Student: The target is a NUDIX domain-containing protein from Chloroflexota, and the binder is a 91-residue minibinder.

Target sequence: MDQGGGRTWDGRPVSPEPPYGATVVVYRRGVGGVEFLVLHRAHEGVGYEGEWAWTPPSGARYPGEPIEECAARELREETGLTLPLERTGYGDERWYVYMAEAEPGDEVRLGEEHDRCEWVGAEEAIRRCLPEQVSAPLRSVARDLEVDGC

Starting design: MRKPVKSTLSQTPDGFYQTTEDGKPLEGPPYSLTIEISGDATEEELDRLERESKEELFEAMRNADNFFEAWNLYQMTRGSKKLIKEFRESQ

Co-folded model of the target and the binder:
Amino acid sequence: MDQGGGRTWDGRPVSPEPPYGATVVVYRRGVGGVEFLVLHRAHEGVGYEGEWAWTPPSGARYPGEPIEECAARELREETGLTLPLERTGYGDERWYVYMAEAEPGDEVRLGEEHDRCEWVGAEEAIRRCLPEQVSAPLRSVARDLEVDGC
Amino acid sequence: MRKPVKSTLSQTPDGFYQTTEDGKPLEGPPYSLTIEISGDATEEELDRLERESKEELFEAMRNADNFFEAWNLYQMTRGSKKLIKEFRESQ
Repeated sequence: MDQGGGRTWDGRPVSPEPPYGATVVVYRRGVGGVEFLVLHRAHEGVGYEGEWAWTPPSGARYPGEPIEECAARELREETGLTLPLERTGYGDERWYVYMAEAEPGDEVRLGEEHDRCEWVGAEEAIRRCLPEQVSAPLRSVARDLEVDGC
Repeated sequence: MRKPVKSTLSQTPDGFYQTTEDGKPLEGPPYSLTIEISGDATEEELDRLERESKEELFEAMRNADNFFEAWNLYQMTRGSKKLIKEFRESQ
């Protein structure tokens, strides 16, 4: 039988079966166009702006947890948001990418892993979320939303 | 004197990592990082170890083939920092 899966840095179990987790690209429509929610990770300190400083919401799946529930749970744990999720065609068999539209009045309440967040346009989100593996879902969803004029 | 540490963080075959306390990496690919701290390590030595392990892991993350692999290596940066923190806090 399965001998167990991996674990996160703080010891939480991760599914031994793919997909292992999900990213949720959260966007909203503002007067200046589409904006994306990016989260600043607390791990390297408030002033750190290098690779993996900024990411969209994301996290790992528990053993036996349906992937859609994982995406919703991680979104809520990291941002306090509960939003309808749409599965995208992006990502791969190991890691799914969802998108979710927030309303202007939705309030972000960060969990312990993040110390601040911002709503930024597509170009800035892609520039800030490094390296390419981090920015790829933002770039893909931005293209789908036809935000190149924003 | 604080208890010495010899722990290896190894990626598992299914893409996550496991910590072994005997210093032996898991068999097979892809990546392992061993954290070894003598019982008399100074704060300067611990700071250097933290910086160097982070730099090594970020290099691996930059070269990862996909998001999941990079994410897993990122978890190892948290794991290595945790090991050093626990050493600092040990009696």

How do they fit together?

Tutor: The binder's second helix lays Phe67, Phe68, Trp71 and Tyr74 across a largely aromatic target surface that includes Tyr20, His43, Trp52 and Trp95. Further along, its Gln75 and Arg78 meet target Trp9. From the first helix, Lys54 and Arg62 form salt bridges with target Glu44 and Glu51. All structures and outcomes here come from computational prediction, and none from an assay.

Student: Taking that as the baseline, what does Q75L do?

Tutor: It is predicted to be harmful. Binder Gln75 hydrogen-bonds to the backbone of target Trp9, whereas leucine has no polar side-chain group and only grazes that residue. The salt bridge from binder Arg78 to target Glu113 also disappears. The glutamine probably helps position this stretch of helix, and it stays.

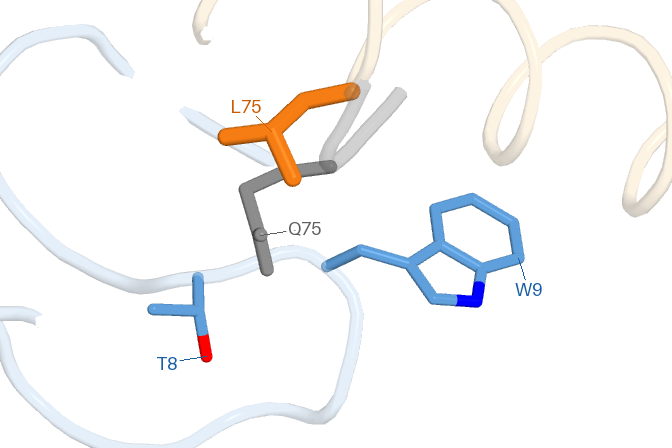
Q75L beside target Thr8 and Trp9, with the old side chain gray, the new one orange and target residues blue. Only one of the repeated predictions is pictured each time, with dashes for its possible hydrogen bonds; the discussion ignores those that don't recur across predictions.

Student: What about F16T, in the binder's second strand?

Tutor: Computed binding is essentially unchanged. Phe16 rests against target Gly6, Val14 and Tyr20, while the smaller threonine reaches only Gly6. The ring's extra contacts apparently contribute little. The baseline keeps Phe16.

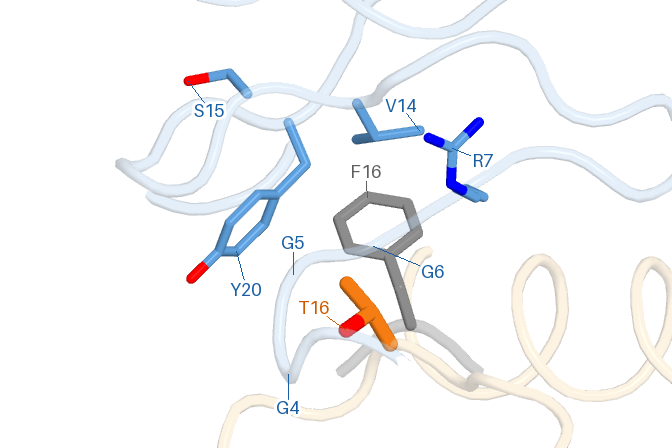
F16T near target Gly6, Val14 and Tyr20.

Student: And F16M, A64Q and F67I together?

Tutor: That design ranks far worse. It has no reliable predicted placement, so there are no new contacts to read. In the baseline, binder Phe67 nestles among target Trp52, Trp95, Gln133 and Val134, and the backbone of loop residue Ala64 hydrogen-bonds to Gln133. Disturbing those neighbors together may be costly, but no single mutation can be blamed.

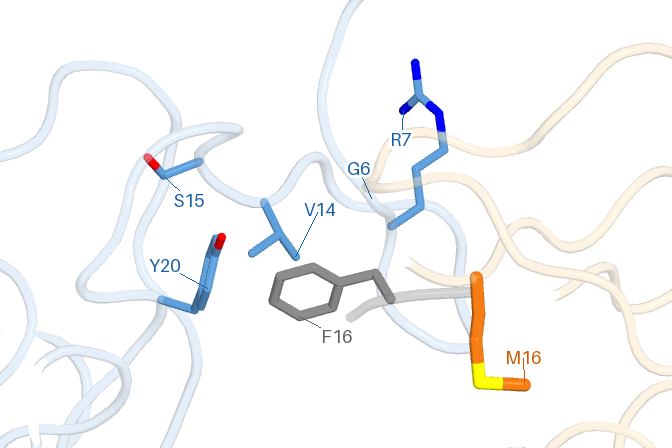
F16M laid onto the baseline pose, near target Gly6, Val14 and Tyr20.

Student: How does F58Y fare, in the first helix?

Tutor: Computed binding goes up. Binder Phe58 lies against target Glu51. Tyrosine keeps that contact, adds one with Tyr48 and hydrogen-bonds to Glu44. A ring tipped with a hydroxyl seems to suit this mix of aromatic and acidic neighbors. This design becomes the baseline.

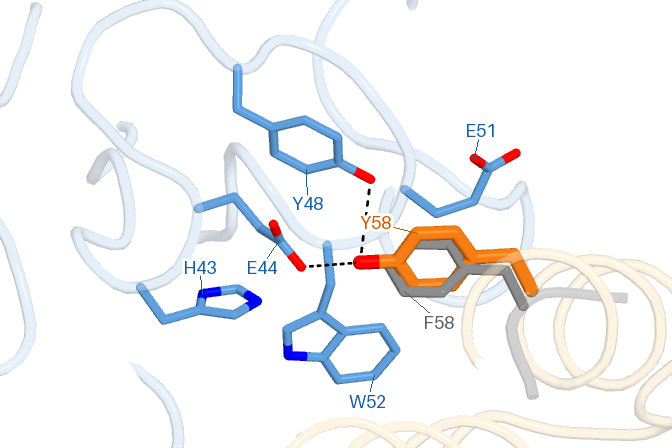
F58Y among target Glu44, Tyr48 and Glu51.

Student: What happens with D65V, F67M and K82E?

Tutor: The result is a far poorer predicted binder, and its position on the target is uncertain. In the baseline, binder Asp65 brushes target Gln133, Phe67 sits against Trp52, Trp95 and Val134, and Lys82 lies on Trp9. Losing the ring could matter, as could either change of charge. None is kept.

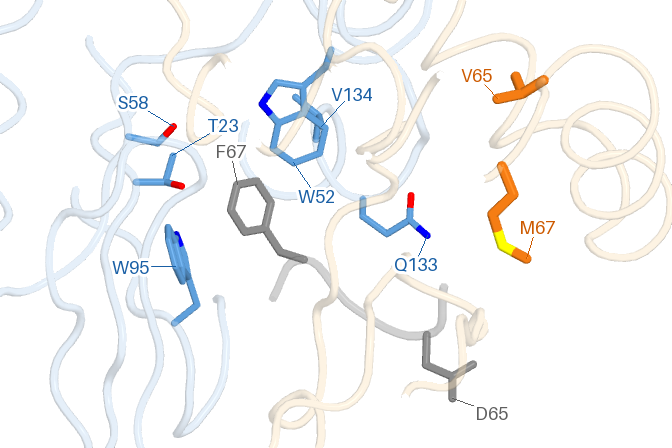
F67M and D65V laid onto the baseline pose, near target Trp52, Trp95, Gln133 and Val134.

Student: What of P29A, G79A and S80T?

Tutor: Together they are predicted to be helpful, though the contacts don't show why. Binder positions 29, in a loop, and 80, in the second helix, have no consistent target partner before or after, and position 79 still just skims Trp9. Alanine favors a helix more than glycine does, so a steadier fold is one possibility, but the credit belongs to the group. All three join Tyr58 in the baseline.

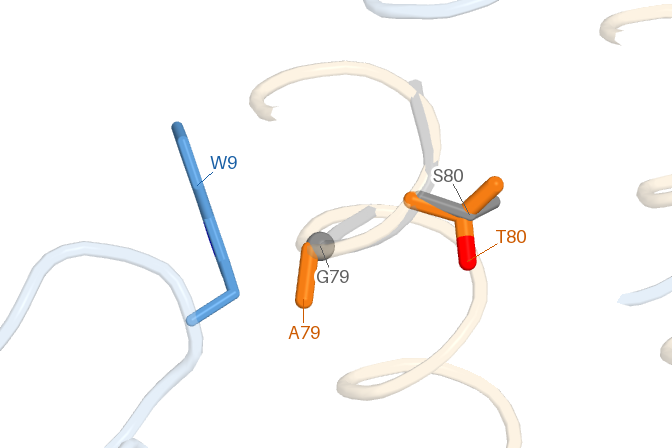
G79A and S80T near target Trp9.

Student: Suppose the mutations are R62Q, A64G and N66W?

Tutor: Computed binding goes down. Binder Gln62 hydrogen-bonds to target Glu51 but cannot supply arginine's salt bridge. Gly64 preserves the backbone bond to Gln133, and Trp66 settles against Asp92, which asparagine hardly reaches. Binder Tyr58 also leaves target Tyr48. The missing charge pair is a plausible cause, as is a floppier loop. The baseline stands.

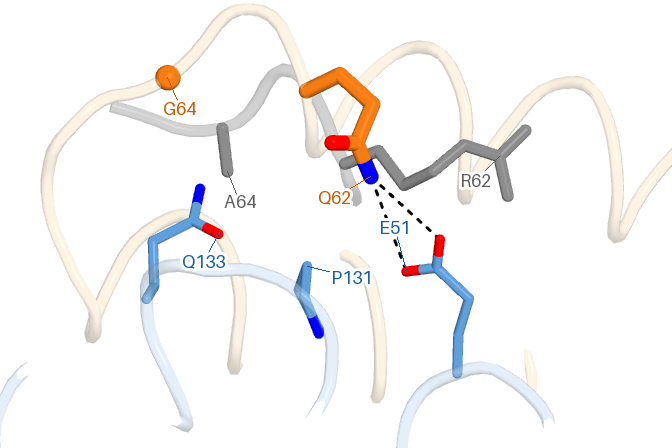
R62Q and A64G near target Glu51, Pro131 and Gln133.

Student: How about Y17T, R62Y and Q75S?

Tutor: This combination ranks worse and is dropped. Binder Thr17 gives up tyrosine's faint contacts near the target's N-terminus. Tyr62 again substitutes a hydrogen bond for the salt bridge to Glu51. Ser75 touches target Trp9 without bonding to its backbone, perhaps because serine is too short. Either polar loss would fit earlier designs, but their effects can't be separated here.

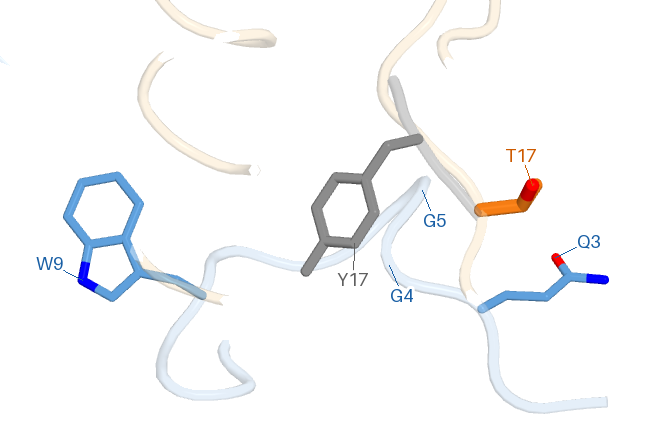
Y17T near target Gln3, Gly4, Gly5 and Trp9.

Student: What do Y58W, Q75R and A79P give?

Tutor: Computed binding falls sharply, so the baseline is retained. Binder Trp58 lies against target Trp52 in place of Tyr48 and Glu51. Arg75 bonds to the backbone of Arg7 instead of Trp9, and Pro79 loses alanine's light touch on Trp9. Proline lacks the backbone NH that a helix needs, so it may distort the second helix, although the other shifts could contribute.

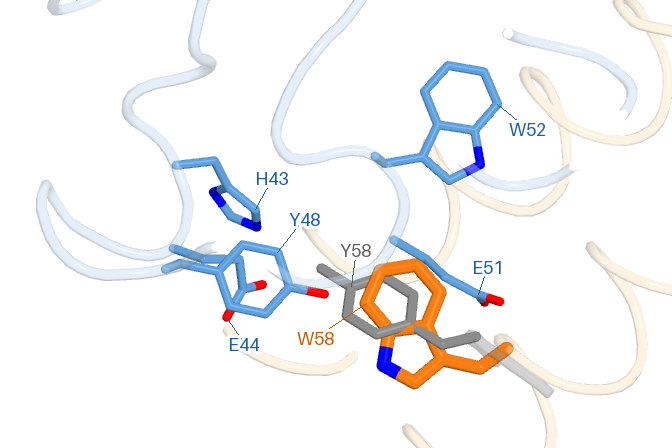
Y58W among target Tyr48, Glu51 and Trp52.

Student: And M61A alone?

Tutor: It is predicted to be harmless, with no gain. Binder Met61 touches target Glu51, Trp52 and Pro131. Alanine gives those up, but the binder backbone at positions 61 and 62 now hydrogen-bonds to Gln133, and Tyr58 moves from Tyr48 to Trp52. That rearrangement may compensate. Met61 remains in the baseline.

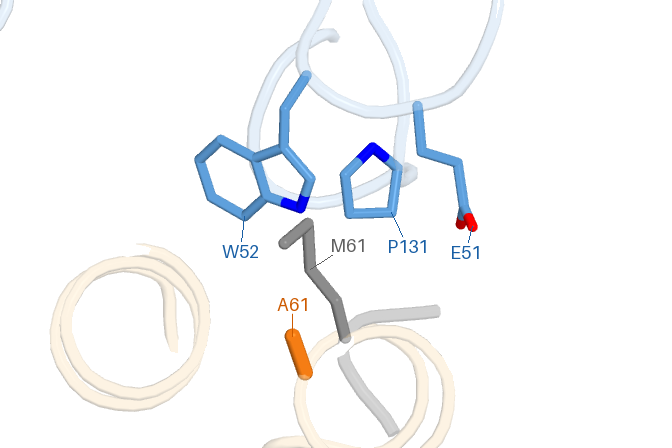
M61A near target Glu51, Trp52 and Pro131.

Student: What does R78H do?

Tutor: The design ranks about level with the baseline and isn't adopted. Histidine keeps arginine's contacts with target Trp9 and His43 but loses the salt bridge to Glu113, while binder Thr77 gains a hydrogen bond to His43. That bridge looks dispensable, so its loss alone probably doesn't explain Q75L.

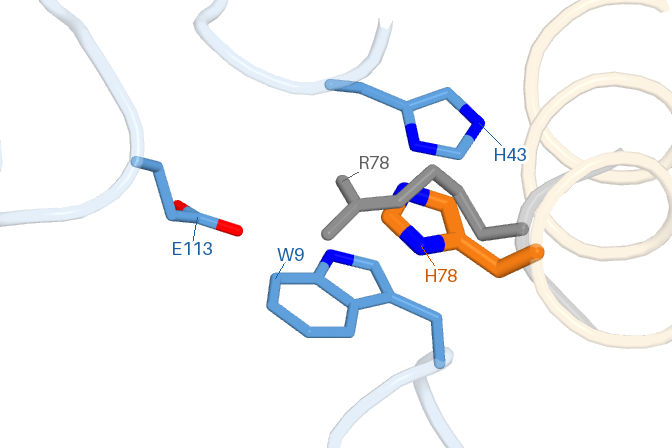
R78H beside target Trp9, His43 and Glu113.

Student: Take F67I, Y74W and R78Y together. What is the outcome?

Tutor: Computed binding holds steady. Binder Ile67 retains target Trp95 and Gln133 but loses Trp52 and Val134. The broader Trp74 keeps Arg41, His43 and Trp52 and adds Tyr48. Tyr78, like histidine, covers Trp9 and His43 without the salt bridge. Gains may be offsetting losses, but F67I evidently doesn't always undo the predicted complex. The baseline is unchanged.

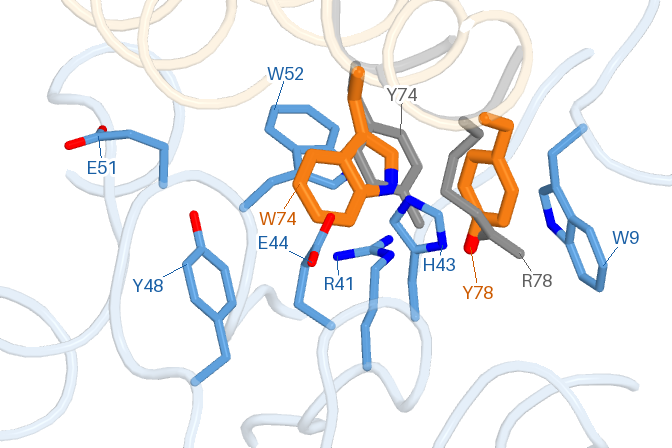
Y74W and R78Y near target Trp9, Arg41, His43, Tyr48 and Trp52.

Student: Where do S10Y, M61A and K81L land?

Tutor: They are predicted to be harmless as a set, though no improvement, and aren't carried forward. Binder position 10, in the first strand, stays off the interface. Ala61 again trades side-chain contacts for a backbone bond to target Gln133. Leu81 loses lysine's hydrogen bond to the His43 backbone and hardly meets that residue, suggesting the bond is optional here.

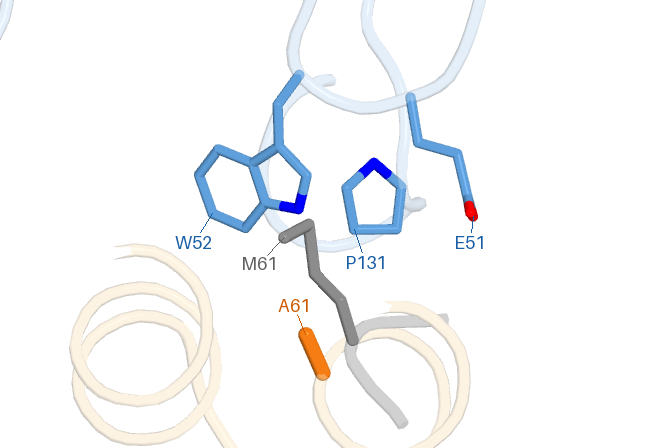
M61A near target Glu51, Trp52 and Pro131.

Student: What about A79Y?

Tutor: It ranks much the same. Binder Tyr79 only skims target Trp9, just as alanine does, so the larger ring seems to find nothing useful to fill. Ala79 stays.

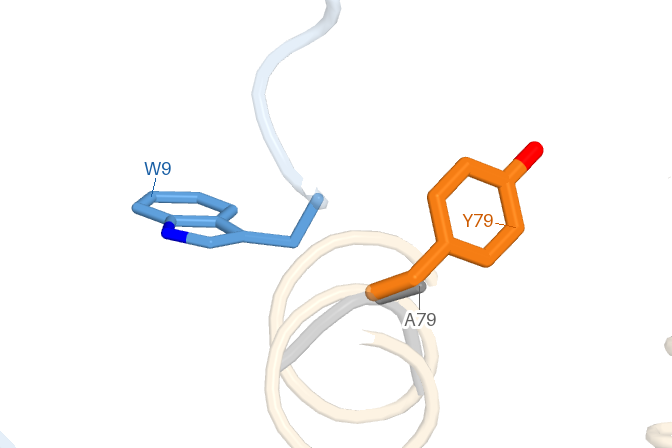
A79Y beside target Trp9.

Student: And L9F, Y58F and A70L?

Tutor: That makes a poorer predicted binder. Binder position 9 has no regular target contact either way. Phe58 keeps target Tyr48 but loses Glu51. Leu70 adds Pro131 to alanine's contact with Trp52, while binder Met61 loses Pro131, which may reflect crowding. Removing the hydroxyl reverses an earlier gain and is a likely contributor, though this baseline's Tyr58 no longer shows the Glu44 hydrogen bond.

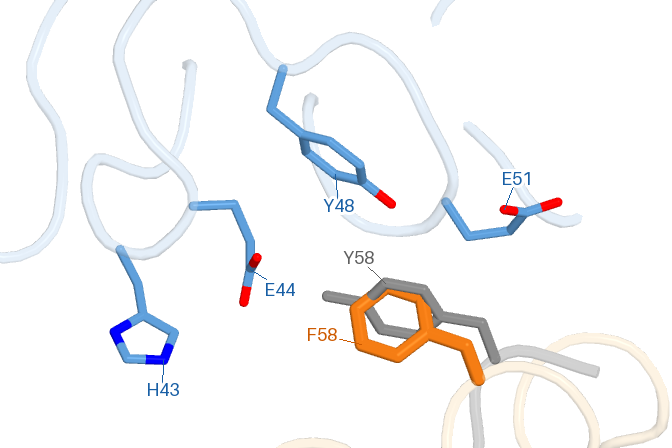
Y58F near target Glu44, Tyr48 and Glu51.

Student: Which design comes out best overall?

Tutor: The one carrying F58Y, P29A, G79A and S80T. It ranks far better than the start, and its interface is predicted with confidence.

Final design: MRKPVKSTLSQTPDGFYQTTEDGKPLEGAPYSLTIEISGDATEEELDRLERESKEELYEAMRNADNFFEAWNLYQMTRATKKLIKEFRESQ

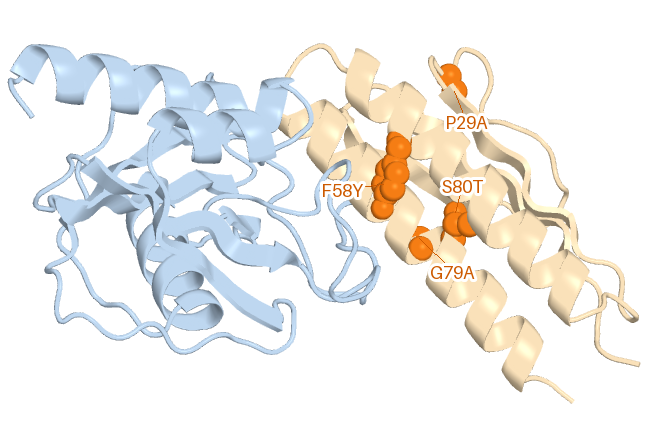
The final complex, with the target pale blue, the binder pale orange and side chains that differ from the start as orange spheres.

Student: So what does this target want from a binder?

Tutor: The predictions favor a helical face of large hydrophobic side chains, with binder Phe67, Phe68, Trp71 and Tyr74 covering the surface around target Trp52 and Trp95. Phe68 and Trp71 are never varied, so their importance is inferred from contacts alone. Around that face, the preference is for tyrosine at binder position 58, beside target Tyr48 and Glu51, and glutamine at 75, bonding to the Trp9 backbone. Positive side chains at 54 and 62 complement target Glu44 and Glu51, although neither is tested alone. Ala29, Ala79 and Thr80 are favored as a set.

Binder positions 16, 61, 78 and 81 look more forgiving. The predictions argue against leucine at 75 and, less directly, against removing the charge at 62, putting proline in the second helix, or changing Phe67 along with the loop just before it.